Reshaping a nanobody against a Brevundimonas HPt domain

An arginine on one helix of the target, an HPt domain-containing protein from Brevundimonas sp. Root1279, stood out at the starting interface, where it hydrogen-bonded to a CDR1 tyrosine and the CDR3 backbone of the nanobody. All structures and changes in binding described here were computed, not measured.

Target: MEAFRARFRERCAVDLVALESLWRDGVRSGDDLRVLAHGLAGSGGTFGFPAVSKAAALVDDALTDGRQPSDADMIALLSVLRETIS

Starting nanobody: QVQLVESGGGLVQAGGSLRLSCAASGSISSIYVMGWYRQAPGKERELVAAISSRGGTTYYADSVKGRFTISRDNAKNTVYLQMNSLKPEDTAVYYCAAGNIKIETLYWGQGTQVTVSS

Structure prediction before any mutation:
């Protein structure tokens, strides 16, 4: 359990860097954003971080439906990731 | 399959400098971020610096800001960590890591020891 959580937190750290880069560059949709959100949504609950999965799923669902995720959902995902890696 | 090969570690006096290199090879087209983690004895592995594949966006841990610089040579698929003003607390095994957008786990290098003597 601890080893799985540590590995997930390591992945979250680099995913946060990638997501912050997209956010900073004004990217609000597209496949890179969707695939990152999809991976976090699928993995977070499995490794004991359901808040990450929940926040990521809102972003993933919007993009999968061809919609832009809300700024609030994006900000929440970034915030949850920052808490997870701290 | 991605292979990461680190080089440049060693022993250095406090205040000195080292430059780490990490060359990526194999199926590298889906790598979206590369970076450096370090692990000191008895501690969890921590992210030190990272650089995104989409540009010059970088991250630095607070403990290394202003002293370390990460850079990338896209033609060689190589990232560098320039470590200046080294302190004994920088002593650790440094690992290159890469995130592939399609795979949940990170790719890891073998690690290179950095030892900073006082």
């Amino acid at each position: 359990m601890e080893a799985f959580r540590a590995r997930f937190r390591e992945r979250c750290a680099v995913d946060l860097v990638a997501l912050e880069s997209l956010w900073r560059d004004g990217v609000r949709s597209g496949d890179d954003l969707r695939v990152l959100a999809h991976g976090l949504a699928g993995s977070g609950g499995t490794f004991g971080f359901p808040a990450v999965s929940k926040a990521a799923a809102l972003v993933d669902d919007a993009l999968t439906d061809g919609r832009q995720p809300s700024d609030a959902d994006m900000i929440a995902l970034l915030s949850v990731l920052r808490e997870t890696i701290s | 399959q991605v292979q990461l090969v680190e080089s440049g570690g060693g022993l250095v006096q406090a205040g000195g400098s080292l430059r780490l290199s990490c060359a990526a090879s194999g199926s590298i087209s889906s790598i979206y971020v590369m970076g450096w983690y370090r692990q000191a004895p008895g501690k969890e592995r921590e992210l030190v610096a990272a650089i995104s594949s989409r540009g010059g966006t970088t991250y630095y841990a607070d403990s290394v800001k202003g002293r370390f610089t990460i850079s990338r040579d896209n033609a060689k698929n190589t990232v560098y960590l320039q470590m200046n003003s080294l302190k004994p607390e920088d002593t650790a095994v440094y690992y290159c890591a890469a995130g592939n957008i399609k795979i949940e786990t990170l790719y890891w290098g073998q690690g290179t020891q950095v030892t900073v003597s006082s």

Numbering runs sequentially along each chain, without an antibody scheme. Each step made substitutions in the incumbent, the best nanobody so far.

For the Ser52 to Thr variant, predicted affinity stayed about level. In CDR2, serine had only grazed target Ser21, whereas threonine rested against it and target Val17. The added contact brought no clear benefit, and serine stayed.

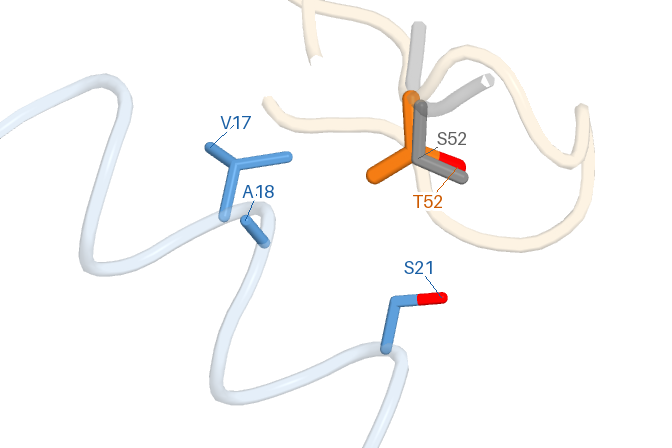
Ser52 to Thr near target Val17, Ala18 and Ser21, with the old side chain gray, the new one orange and target residues blue. Here and below, any dashes link polar atoms that lie close in one sampled model; only those that persist from model to model count as bonds in the text.

The Asn100 to Ile variant showed essentially unchanged binding in the model. This CDR3 position lost its backbone hydrogen bond to target Arg11, suggesting that the bond was dispensable. The incumbent stood.

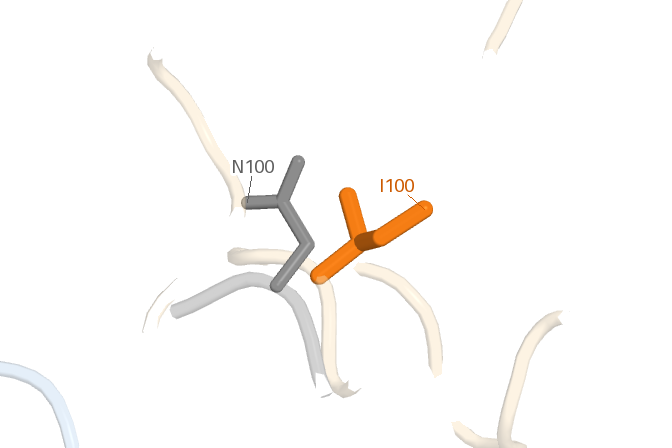
Asn100 to Ile, with no target residue near enough to draw.

With Ile101 to Asp and Ile103 to Trp together, predicted recognition was intact but no better. Ile101 had lain against target Asp32, Val35 and Leu36, while aspartate merely brushed Val35. Tryptophan spread across target Phe8, Arg11, Gly39, Leu40 and Ser43. Gain and loss may have cancelled, and neither substitution was kept.

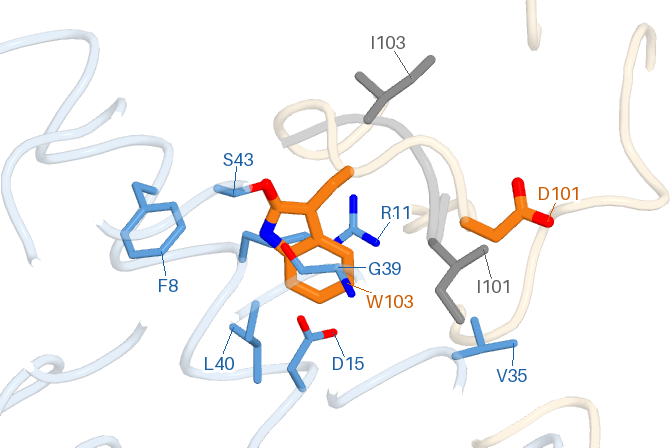
Ile101 to Asp and Ile103 to Trp near target Phe8, Arg11, Val35 and Gly39, with the old binder overlaid on the new pose.

For the Ile103 to Arg variant, computed affinity rose. Isoleucine had offered a backbone hydrogen bond to target Arg11, whereas arginine formed a salt bridge with target Asp15. That pairing probably outweighed the nearby positive charge of Arg11, and the variant became the incumbent.

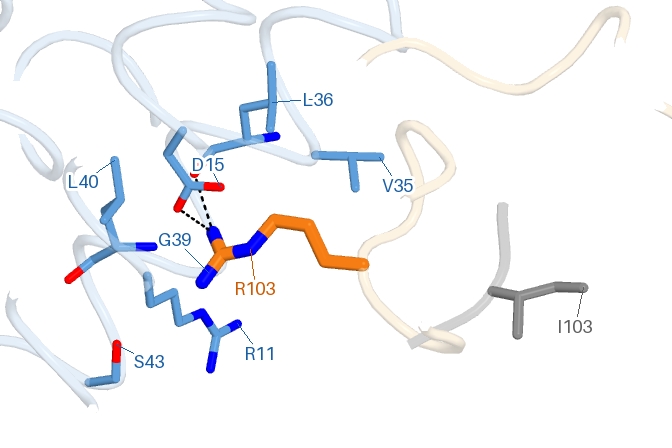
Ile103 to Arg near target Arg11, Asp15 and Gly39, overlaid in the new pose.

The variant combining Lys102 to Leu and Arg103 to Val showed reduced binding in the prediction. Lysine had only skimmed target Val35, and leucine found no stable contact. Valine restored the backbone bond to target Arg11 but gave up the salt bridge to Asp15, plausibly the greater loss. Both were discarded.

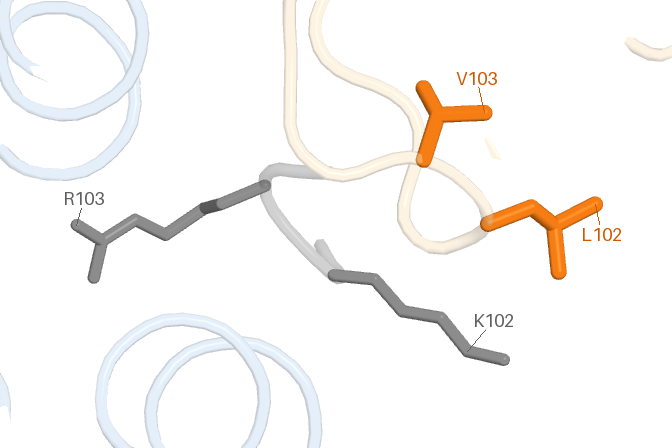
Lys102 to Leu and Arg103 to Val, overlaid in the new pose, with no target residue near enough to draw.

In the Ile101 to Glu variant, predicted recognition was far poorer. Isoleucine had sat against target Asp32 and Leu36, so glutamate may have been repelled by the aspartate. The variant could not be placed reliably on the target, leaving that explanation tentative, and it was dropped.

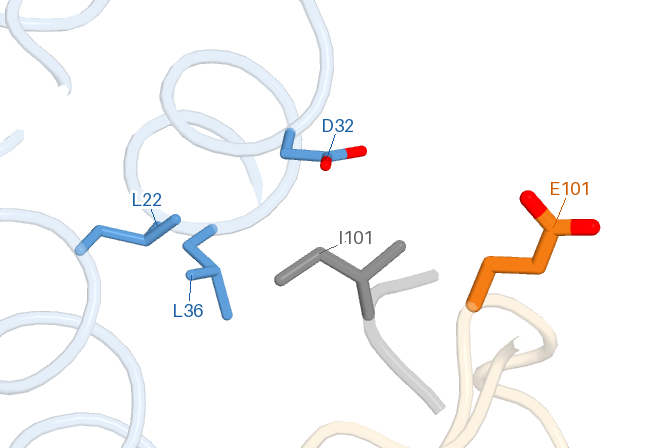
Ile101 to Glu, laid onto the earlier pose near target Leu22, Asp32 and Leu36.

For Arg103 to Val alone, predicted affinity fell. The salt bridge to target Asp15 again vanished, and the pose shifted, with binder Val33 leaving target Val17 and Ala18. Valine was therefore unfavorable even without the change at 102, and arginine stayed.

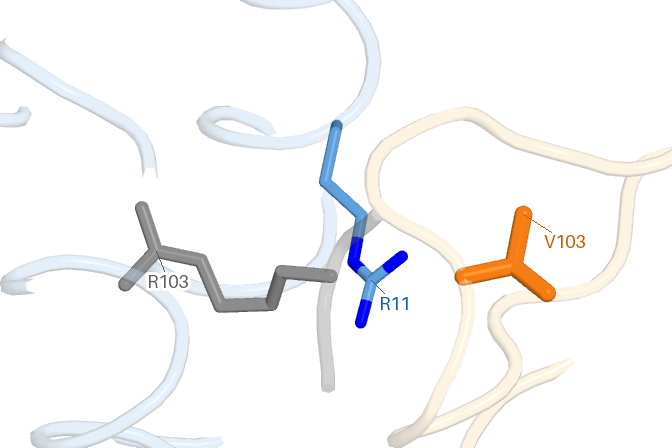
Arg103 to Val beside target Arg11, overlaid in the new pose.

The Gly55 to Asn variant showed improved binding in the model. Glycine had made no lasting contact, but asparagine hydrogen-bonded to target Asp25 and the backbone of Ser21. Its CDR2 neighbor Arg54 also settled against target Ser21, Leu22 and Asp25. An amide can both donate and accept hydrogen bonds, which probably suited this polar end of the helix. Asn55 was carried forward.

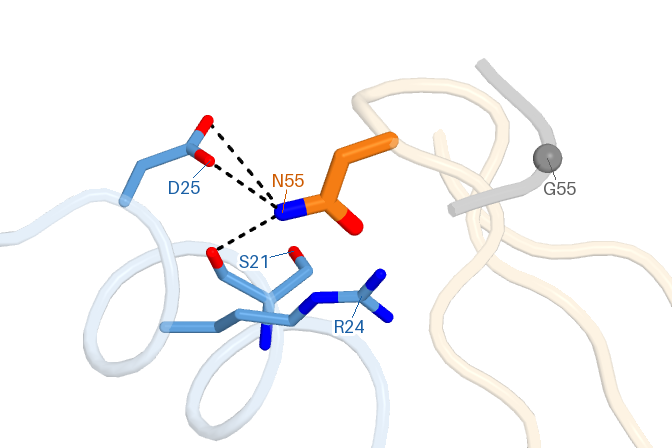
Gly55 to Asn near target Ser21, Arg24 and Asp25, overlaid in the new pose.

With Asn55 to Leu and Thr105 to Asp, modelled recognition was much poorer. Leucine lay against target Ser21, Arg24 and Asp25 but lacked the amide's hydrogen bonds. In CDR3, position 105 scarcely reached target Arg11 before or after. The lost bonds were a likely cause, although the added charge could not be excluded. Neither was retained.

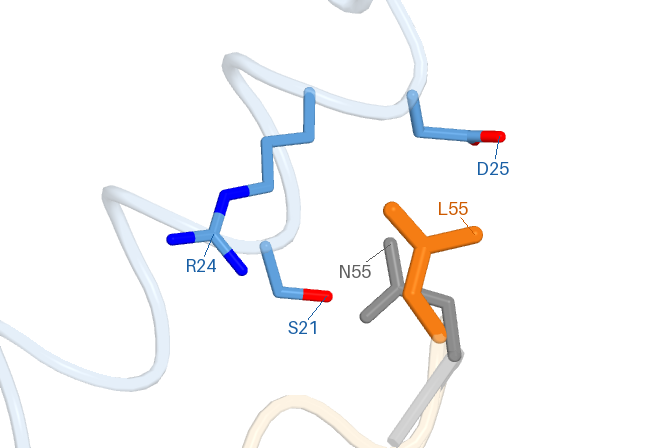
Asn55 to Leu near target Ser21, Arg24 and Asp25.

For the variant with Tyr32 to Leu and Ile101 to Asn, predicted affinity rose. In CDR1, leucine gave up tyrosine's hydrogen bonds to target Arg11 and Asp15 and nestled against target Ala18 and Asp32. Asn101 hydrogen-bonded to that aspartate while touching target Val35 and Leu36. In the binder's framework, Leu47 replaced Tyr37 and Arg45 against target Glu10. Both substitutions entered the incumbent, and neither could be credited alone.

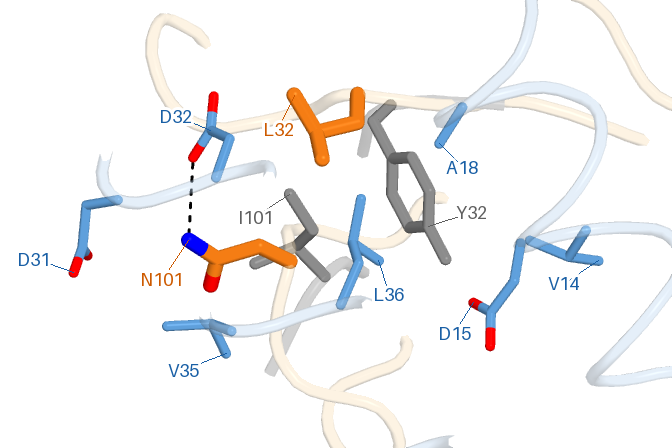
Tyr32 to Leu and Ile101 to Asn near target Asp15, Ala18, Asp32, Val35 and Leu36.

The Thr57 to Asn variant was predicted to bind less well. This CDR2 position kept its hydrogen bond to target Arg24 but lost contact with target Val17 and Glu20. Threonine's branched, methyl-bearing side chain presumably fitted the helix better, and it was retained.

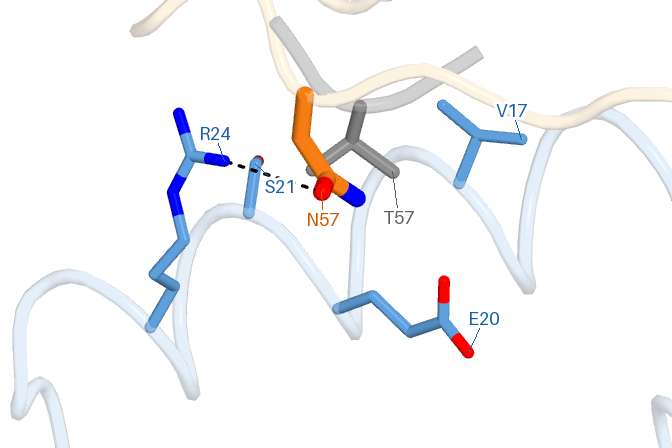
Thr57 to Asn near target Val17, Glu20, Ser21 and Arg24.

In the Arg103 to Pro variant, computed recognition was intact. By now arginine leaned on target Arg11 and Gly39 without its salt bridge to Asp15, which may explain why proline, hardly reaching Gly39, could replace it. A residue's value can change as its surroundings do. With no clear gain, the incumbent stood.

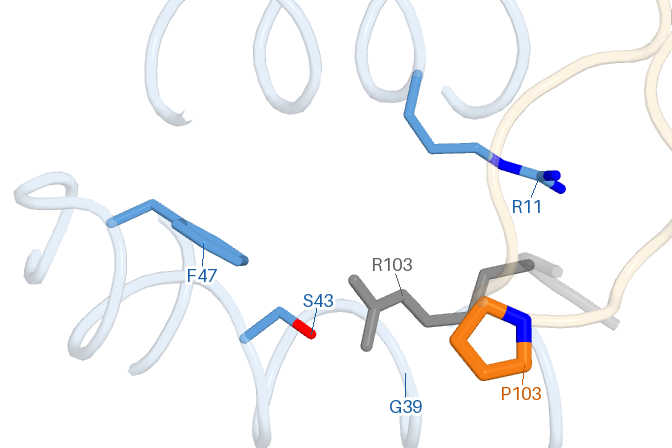
Arg103 to Pro near target Arg11, Gly39, Ser43 and Phe47.

For the Tyr59 to Asn variant, expected affinity stayed about level. The CDR2 tyrosine had rested on target Ala13 and Ile85, while asparagine only grazed target Leu16, Val17 and Ile85. The ring appeared dispensable, but the substitution was not adopted.

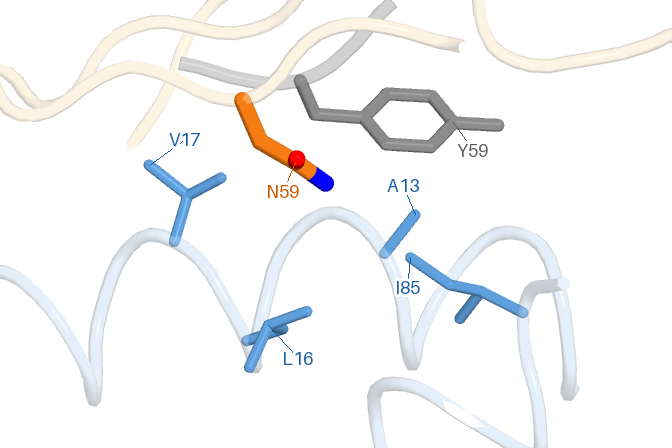
Tyr59 to Asn near target Ala13, Leu16, Val17 and Ile85.

The Gly56 to Val variant showed little change in predicted binding. A glancing contact with target Arg24 became a backbone hydrogen bond, while binder Ser52 lost its bond to target Ser21. This looked like an even trade within CDR2, and glycine stayed.

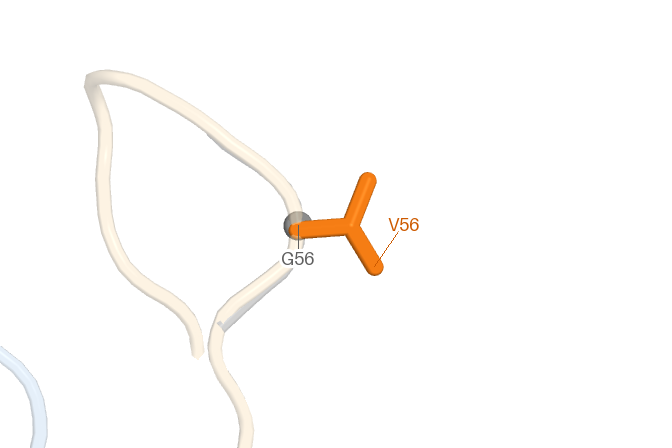
Gly56 to Val, with no target residue near enough to draw.

With Ser52 to Lys and Asn101 to Asp, predicted recognition was far poorer. Serine had hydrogen-bonded to target Ser21, and asparagine to target Asp32. Lysine may have crowded the former and aspartate repelled the latter, but no dependable pose emerged to support either idea. The pair was rejected.

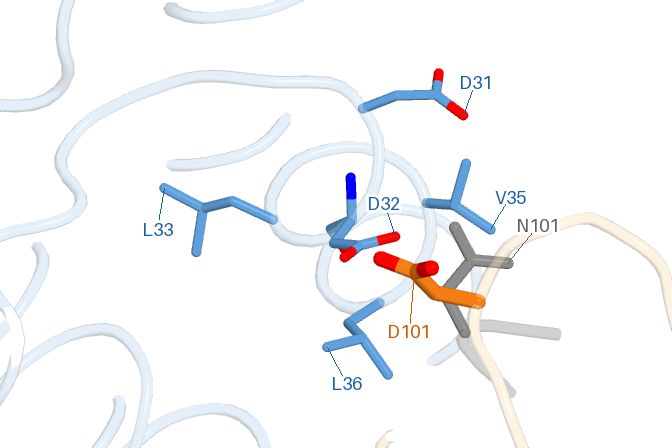
Asn101 to Asp, laid onto the earlier pose near target Asp31, Asp32, Val35 and Leu36.

For the Tyr59 to Asp variant, computed affinity fell sharply, and the incumbent stood. The variant's pose was too uncertain to yield contacts. Since the similarly sized asparagine had been tolerated, the likely problem was a negative charge beside the target's nonpolar Ala13 and Ile85.

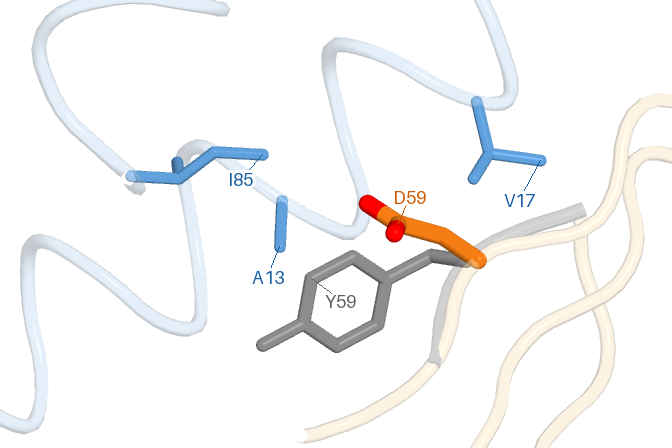
Tyr59 to Asp, laid onto the earlier pose near target Ala13, Val17 and Ile85.

The best design overall carried Tyr32 to Leu, Gly55 to Asn, Ile101 to Asn and Ile103 to Arg. It was predicted to bind far better than the starting nanobody, through a confidently modelled interface.

Final nanobody: QVQLVESGGGLVQAGGSLRLSCAASGSISSILVMGWYRQAPGKERELVAAISSRNGTTYYADSVKGRFTISRDNAKNTVYLQMNSLKPEDTAVYYCAAGNNKRETLYWGQGTQVTVSS

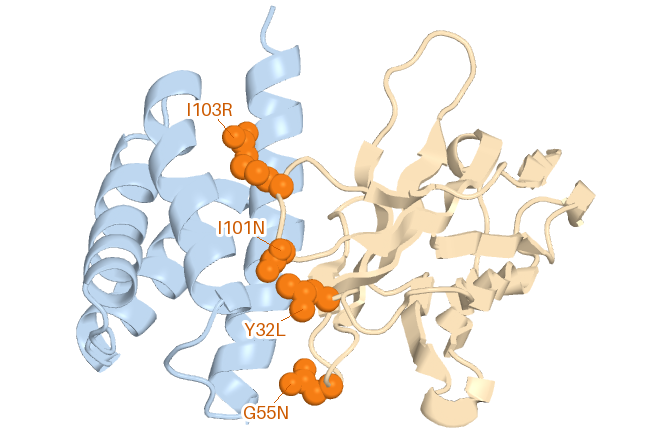
The final complex, with the target pale blue, the binder pale orange and the substituted side chains as orange spheres.

The predictions favored a binder that met the target's nonpolar Val14, Val17 and Ala18 with aliphatic side chains, here Leu32, Val33 and Leu47. Toward target Ser21, Arg24 and Asp25, they favored a polar CDR2, with an amide at 55 and threonine at 57, supported by Ser52 and a salt bridge from Arg54 to target Asp25. In CDR3, they favored neutral Asn101 against target Asp32, at least alongside binder Leu32. Arginine at 103 helped while it reached target Asp15, though proline later served about as well.

They disfavored valine at binder position 103, asparagine at 57, and leucine at 55 paired with aspartate at 105. Acidic side chains called for particular caution: aspartate at 59 and glutamate at 101 each caused a large predicted loss, and aspartate at 101 was tolerated only in the variant that also carried Trp103.